# Nanobody substitutions against citrate lyase acyl carrier protein

A lysine on a helix, beside an exposed β-strand edge, marks this site on the citrate lyase acyl carrier protein of Pectobacterium carotovorum subsp. carotovorum. All structures and binding effects described here are computed, and none is measured in a laboratory.

Target sequence: MKIVKESLAGTFESSDLLVKVAPADGKLTVVINSEVMKQFGHQIKQVVNETLAALGVQEGTIIVDDKGALDCVIRARVQSAVLRATDGQQIEWETL

Starting nanobody: DVQLVESGGGLVQAGGSLRLSCAASGFTFNDYDTYWGRQAPGKGREWVSDIMPGLNILYYASSVKGRFTISRDNAKNTLYLQMNNLKPEDTALYYCVKESPGGNGEGDVWGQGTQVTVSS

Here is the predicted structure of the unmutated complex.
């Protein structure tokens, strides 16, 4: 799955996050802004890694503005932002 | 013995550049998450940047995006942080941290750090 345009998912409310994605060639870069990064940074990175791997994303820039979201919310917002940024709306149900 | 030794800090004018190095020993460098943090005087620790071993995924705090570039040399067991366009608020003790598998971000082993001071 390839990020081909900019997109965004989520909100900047407490217990949610805002995820923006943009195309980039040759690398996958994640920028994290989280008020709880010190306590949950590893967990946030792990959930983001797992979600991007399941979607088959190899390239792009992912910006995460987290206000203390749960893992399931992080996963959902990353999935939504990535899917909105592809030309195809098809998802593989067994990978999600 | 697990060791992390930082170097490359110093005094620099705002807008300047420094490159930090973290030499790792005593563990299989490619198997563990090793990342950069910093602590300004009188403030809490701040995570700065990470590069996941084997995945080629680059992680940055938003405060340093576009100015700092992390890289990793597994053959030399060394983590690098290229810092460009430095600002006075980047003044801090910069350290690298090895995290245990399954850890929650608290870090297993800490380097002593290298001081970066940015004058205005």
């Amino acid at each position: 799955m390839k990020i081909v345009k900019e997109s965004l998912a989520g909100t900047f409310e407490s217990s949610d996050l805002l995820v923006k994605v943009a195309p980039a060639d040759g690398k996958l870069t994640v920028v994290i802004n989280s008020e709880v990064m010190k306590q949950f940074g590893h967990q946030i990175k792990q959930v983001v890694n797992e979600t991007l791997a399941a979607l088959g994303v190899q390239e792009g820039t992912i910006i995460v503005d987290d206000k203390g979201a749960l893992d399931c919310v992080i996963r959902a917002r990353v999935q939504s932002a990535v899917l909105r940024a592809t030309d195809g709306q098809q998802i593989e149900w067994e990978t999600l | 013995d697990v060791q992390l030794v930082e170097s490359g800090g110093g005094l620099v004018q705002a807008g300047g550049s420094l490159r930090l190095s973290c030499a790792a020993s005593g563990f299989t460098f490619n198997d563990y998450d090793t990342y950069w943090g910093r602590q300004a005087p009188g403030k809490g620790r701040e995570w700065v940047s990470d590069i996941m071993p084997g995945l080629n995924i680059l992680y940055y705090a938003s405060s340093v995006k576009g100015r700092f570039t992390i890289s990793r040399d597994n053959a030399k067991n060394t983590l690098y942080l290229q810092m460009n366009n430095l600002k006075p608020e980047d003044t801090a003790l910069y350290y690298c941290v090895k995290e245990s598998p399954g850890g929650n971000g608290e870090g297993d082993v800490w380097g002593q750090g290298t001081q970066v001071t940015v004058s205005s």

Numbering is sequential along each chain, and residues belong to the nanobody unless identified as the target's.

The lysine, target Lys45, initially forms salt bridges with Asp33 of CDR1 and Asp50 of CDR2, while Trp47 and Tyr59 lie against it. Alongside, Leu58, Tyr60 and Ser62 make backbone hydrogen bonds to the target strand at Leu28, Val30 and Ile32. Each variant is built on, and compared with, the best design so far, called the working design.

## p.Phe29Ile + p.Leu58Met

Predicted affinity is essentially unchanged by p.Phe29Ile + p.Leu58Met, and neither is kept. Position 29 in CDR1 has no lasting target contact with either side chain. In CDR2, Met58 preserves the backbone pairing but leans on target Lys27 instead of Thr29. Elsewhere, hydrogen bonds to the target backbone appear, while Tyr59 loses its bond to target Asn49.

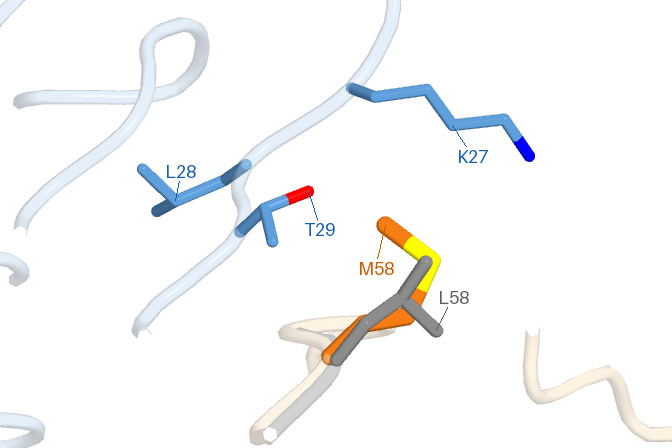
The p.Leu58Met substitution, with the old side chain in gray, the new in orange, and target Lys27, Leu28 and Thr29 in blue. Throughout, dashed lines are the polar contacts of just the one model drawn; a bond that most other predictions lack is treated as absent in the text.

## p.Phe29Ile + p.Ser100Asp

With p.Phe29Ile + p.Ser100Asp, the nanobody is predicted to bind more tightly, and it becomes the working design. Neither position steadily touches the target before or after, so contacts do not explain the gain. Added negative charge in CDR3 might suit this lysine-bearing site, but Asp100 is not tested alone.

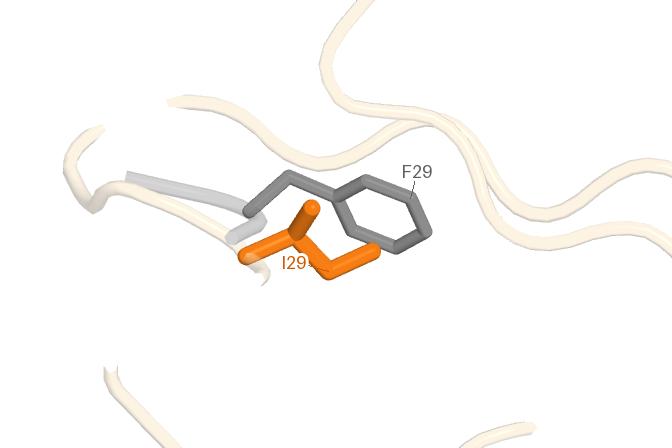
The p.Phe29Ile substitution, with no target residue close enough to draw.

## p.Asp50Gln + p.Ile57Leu + p.Leu58Tyr

Predicted binding is much weaker with p.Asp50Gln + p.Ile57Leu + p.Leu58Tyr, which is discarded. In the working design, Asp50 pairs with target Lys45, Ile57 rests on target Leu28 and Asn49, and Leu58 joins the strand. The variant has no reliably modelled position on the target. Losing a salt bridge to neutral glutamine is a plausible cause, as is reshaping the two strand-side residues.

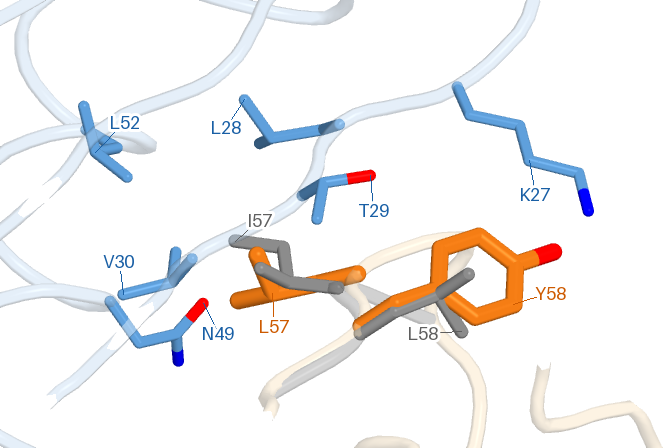
The p.Leu58Tyr and p.Ile57Leu substitutions near target Lys27 to Val30, Asn49 and Leu52.

## p.Leu58His + p.Glu99His

The pair p.Leu58His + p.Glu99His is predicted to be tolerated, without a gain, and is not adopted. His58 retains the backbone bonds, which require no particular side chain, but gives up packing against target Thr29. In CDR3, His99 touches target His42 as glutamate does and adds a hydrogen bond to it. These small differences may cancel.

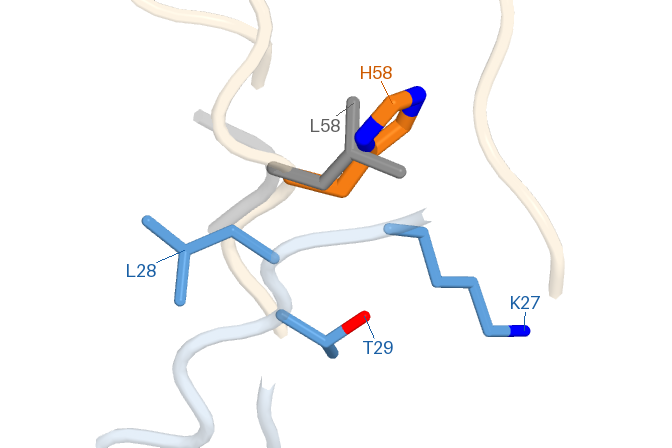
The p.Leu58His substitution beside target Lys27, Leu28 and Thr29.

## p.Leu55Lys + p.Leu58Met

Predicted affinity rises with p.Leu55Lys + p.Leu58Met, and both are carried forward. Lys55 in CDR2 gives up leucine's contact with target Ala53, while Met58 and Asn56 both settle against target Lys27. The loop may fit the start of the strand better this way. Met58 brings no gain in its earlier pairing, so the benefit may depend on its companions.

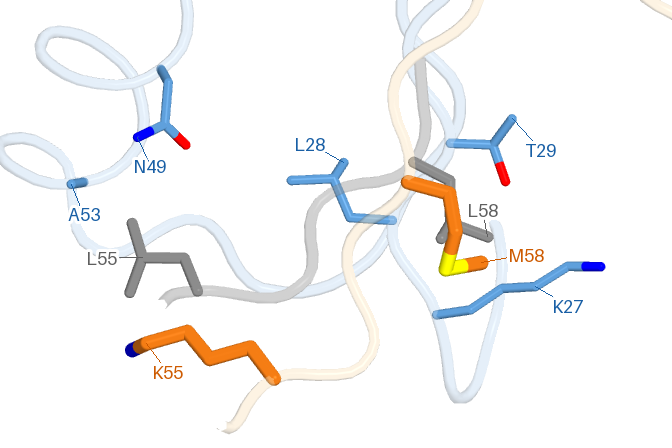
The p.Leu58Met and p.Leu55Lys substitutions with target Lys27, Leu28, Thr29, Asn49 and Ala53.

## p.Thr28Ile + p.Pro53Ala + p.Gly107Leu

Predicted binding stays about level with p.Thr28Ile + p.Pro53Ala + p.Gly107Leu, so the working design stands. These positions, one in each CDR, make no persistent target contact in either form. Glu99 replaces Asp33 as a salt-bridge partner of target Lys45, apparently an even exchange.

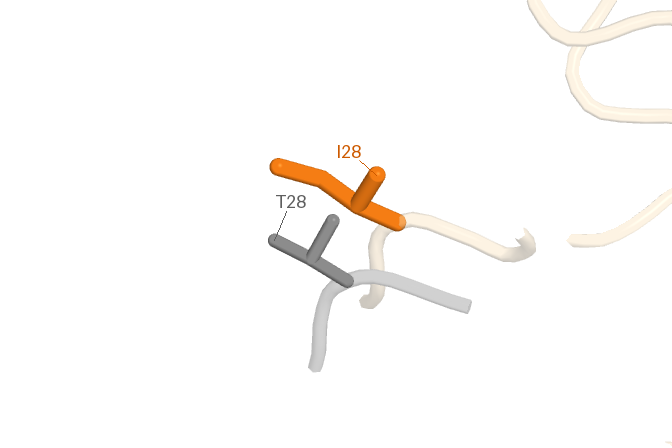
The p.Thr28Ile substitution, with no target residue within drawing range.

## p.Met58Val + p.Tyr59Thr + p.Gly103Thr

Predicted affinity falls sharply with p.Met58Val + p.Tyr59Thr + p.Gly103Thr, and the set is dropped. No dependable complex emerges. Tyr59 normally spans the target's strand and helix, touching Val30, Lys45 and Asn49, and threonine is probably too short to do so. Valine may also forfeit the reach of Met58 to target Lys27. Gly103 in CDR3 has no steady contact to lose.

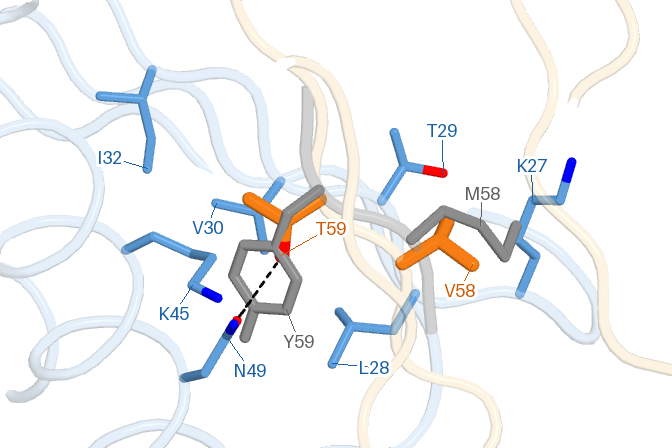
The p.Tyr59Thr and p.Met58Val substitutions among target Lys27 to Val30, Ile32, Lys45 and Asn49.

## p.Met58Leu + p.Gly102Asn + p.Gly105Pro

The combination p.Met58Leu + p.Gly102Asn + p.Gly105Pro is predicted to be very damaging and is not kept. Leu58 maintains its backbone bonds but leaves target Lys27, and Asn56 loses its hold on target Gly26, Lys27 and Leu28. This suggests that one end of the strand pairing frays. The CDR3 positions remain out of steady contact, although replacing glycines could strain that loop.

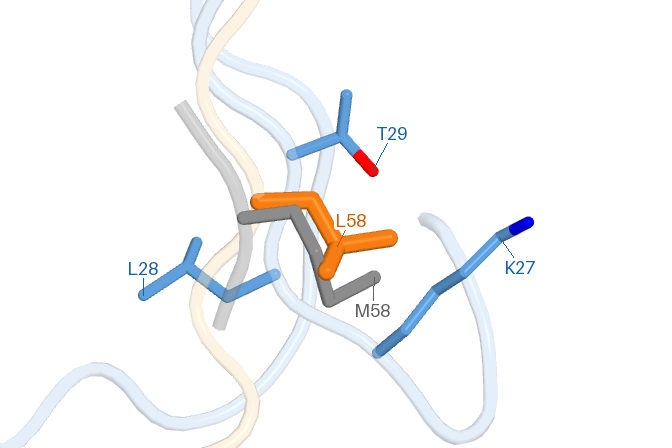
The p.Met58Leu substitution next to target Lys27, Leu28 and Thr29.

## p.Met52Gln + p.Glu99Leu

The p.Met52Gln + p.Glu99Leu variant is predicted to bind far more weakly and is set aside. Beforehand, Met52 in CDR2 lies against target Asn49, while Glu99 touches target His42 and hydrogen-bonds to target Gln46. The new placement is uncertain. Leucine's side chain cannot make that bond, and glutamine is more polar than methionine, so either could disturb contact with the helix.

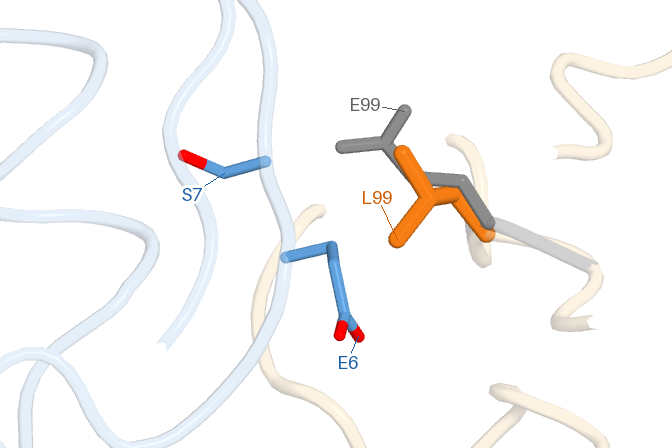
The p.Glu99Leu substitution, with the old binder laid onto the new pose, near target Glu6 and Ser7.

## p.Gly105Pro + p.Gly107Leu

Predicted affinity holds steady with p.Gly105Pro + p.Gly107Leu, and the working design is retained. Neither CDR3 position engages the target before or after. Since Pro105 is tolerated here, it is unlikely to be the sole cause of the earlier loss involving it.

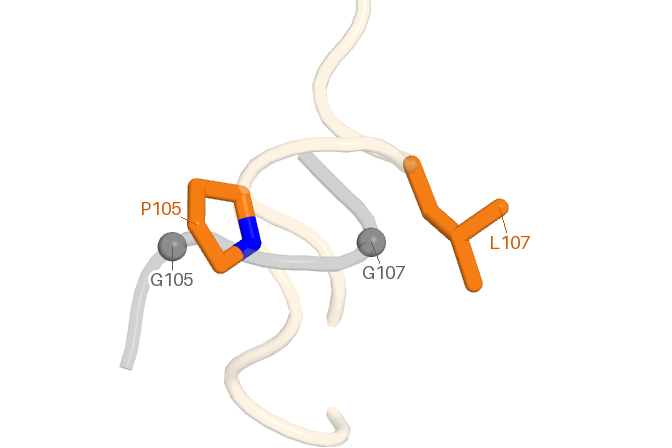
The p.Gly105Pro and p.Gly107Leu substitutions, with no target residue near enough to show.

## p.Asp50Tyr + p.Tyr59Thr

With p.Asp50Tyr + p.Tyr59Thr, predicted affinity decreases steeply, and neither is adopted. The model cannot place this variant with confidence. Both original residues meet target Lys45, Asp50 at its charge and Tyr59 through packing. Removing the acid and the ring together probably dismantles that arrangement, though their shares cannot be separated.

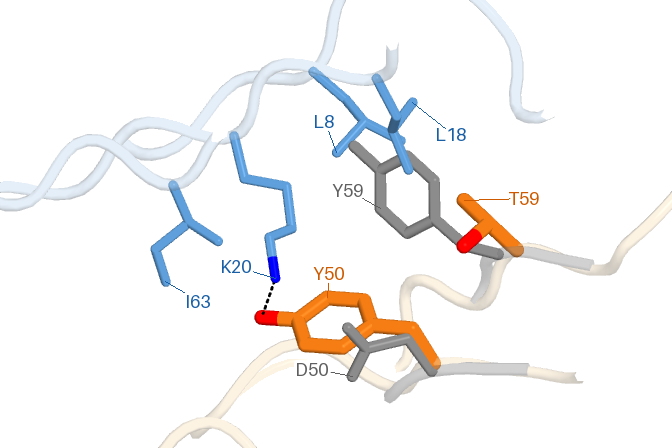
The p.Tyr59Thr and p.Asp50Tyr substitutions, with the old binder overlaid on the new pose, near target Leu8, Leu18, Lys20 and Ile63.

## p.Asp33Ser + p.Asn56Gln

Predicted binding is far weaker for p.Asp33Ser + p.Asn56Gln, which goes no further. No trustworthy binding geometry is found. Serine cannot reproduce the salt bridge from Asp33 to target Lys45, and glutamine's extra methylene may spoil the close fit of Asn56 against target Gly26 to Leu28.

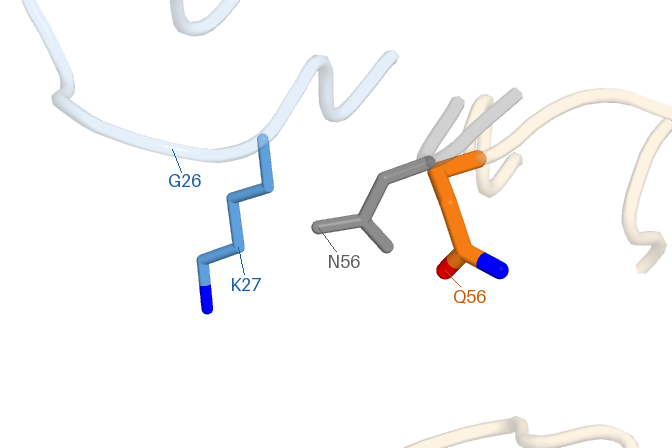
The p.Asn56Gln substitution beside target Gly26 and Lys27.

## p.Met58Leu + p.Asp100Ser

The double reversion p.Met58Leu + p.Asp100Ser is predicted to be strongly damaging, so Met58 and Asp100 stay. Once again Leu58 leaves target Lys27, and Asn56 detaches from target Gly26 to Leu28. The repetition suggests that methionine supports Asn56 in this background. Position 100 has no stable contact either way, but its lost charge may contribute.

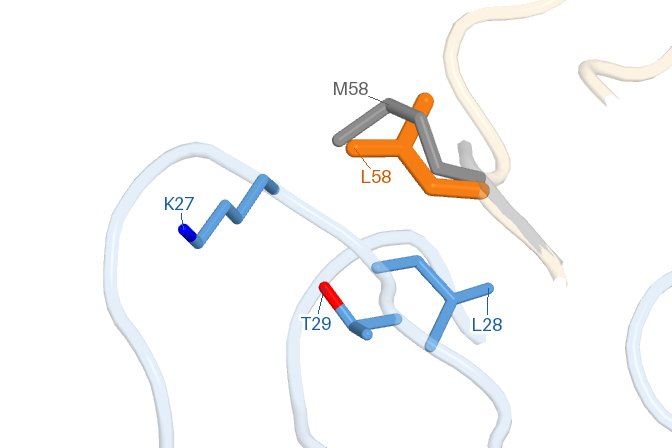
The p.Met58Leu substitution with target Lys27, Leu28 and Thr29.

## p.Asn56Ile + p.Met58Tyr + p.Tyr59Ile

Predicted affinity falls greatly with p.Asn56Ile + p.Met58Tyr + p.Tyr59Ile, and the variant is rejected. Its modelled placement is unreliable. Isoleucine side chains cannot hydrogen-bond to target Gly26 or Asn49 as Asn56 and Tyr59 do, and a bulky Tyr58 may fit poorly by target Lys27. Any of these could matter.

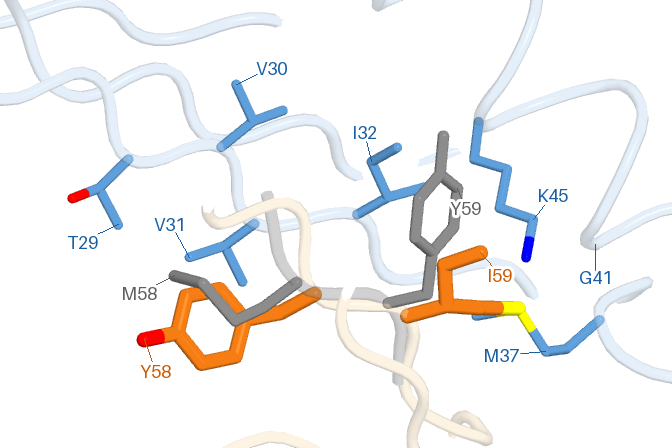
The p.Tyr59Ile and p.Met58Tyr substitutions, with the old binder superimposed on the new pose, near target Thr29 to Ile32, Met37, Gly41 and Lys45.

## p.Thr34Met + p.Pro53Ala + p.Gly105Glu

The set p.Thr34Met + p.Pro53Ala + p.Gly105Glu is predicted to be advantageous and enters the working design. None of these CDR positions holds a target contact, old or new. Glu99 takes over from Asp33 at target Lys45, but the same exchange brings no gain in the earlier Ala53 variant. The contacts therefore leave this improvement unexplained.

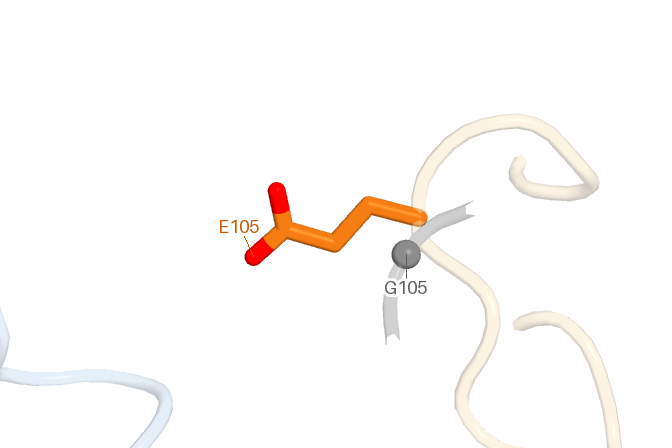
The p.Gly105Glu substitution, with no target residue close enough to appear.

## p.Met58Lys + p.Tyr59Trp

With p.Met58Lys + p.Tyr59Trp, the nanobody is predicted to bind much more weakly, and the pair is not kept. The pose changes: Lys58 pairs with target Val30 and Ile32, two residues along from methionine's partners. Trp59 meets target Ile32, Ser34, Gly41 and Lys45, losing tyrosine's bond to target Asn49. A larger ring, or positive charge near target Lys27, may drive the slip.

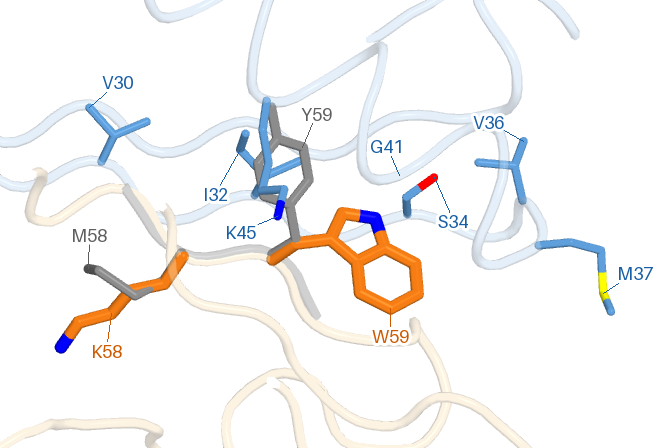
The p.Tyr59Trp and p.Met58Lys substitutions, with the old binder laid onto the new pose, near target Val30, Ile32, Ser34, Gly41 and Lys45.

## The design with p.Phe29Ile + p.Thr34Met + p.Pro53Ala + p.Leu55Lys + p.Leu58Met + p.Ser100Asp + p.Gly105Glu

This is the best design overall. It is predicted to bind far more tightly than the starting nanobody, and its interface is modelled with confidence.

Final sequence: DVQLVESGGGLVQAGGSLRLSCAASGFTINDYDMYWGRQAPGKGREWVSDIMAGKNIMYYASSVKGRFTISRDNAKNTLYLQMNNLKPEDTALYYCVKEDPGGNEEGDVWGQGTQVTVSS

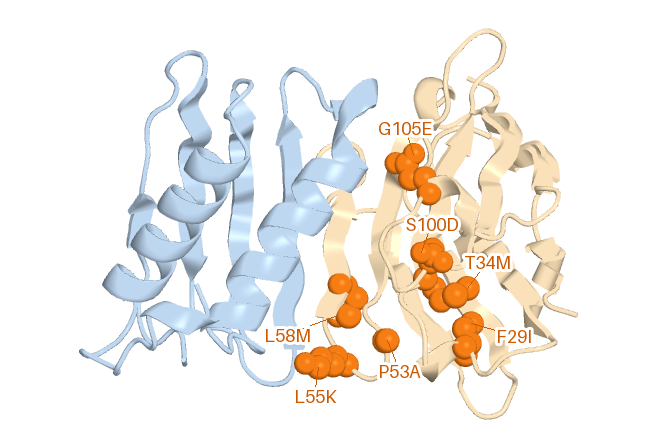
The whole final complex, with the target in pale blue, the binder in pale orange and side chains that differ from the start as orange spheres.

## What this target wants from a binder

The predictions favor backbone pairing along target Leu28 to Ile32, supplied by Asn56, Met58, Tyr60 and Ser62. Position 56 appears to suit a short polar side chain. Position 58 accepts leucine, methionine or histidine early on, but flexible, uncharged methionine looks preferable once Asn56 engages the strand.

On the helix, the predictions favor acids and aromatic rings around target Lys45: Asp50 and Glu99 (or Asp33) for salt bridges, and Trp47 and Tyr59 for packing. Hydrogen bonds from Tyr59 to target Asn49, and from Glu99 to target His42 and Gln46, complete this face.

Every variant replacing Asp50, Asn56 or Tyr59 has much weaker predicted binding, always alongside other substitutions, so these are best left intact. Loop positions outside the interface offer more room. Two predicted gains include a new CDR3 acid, although neither isolates its effect.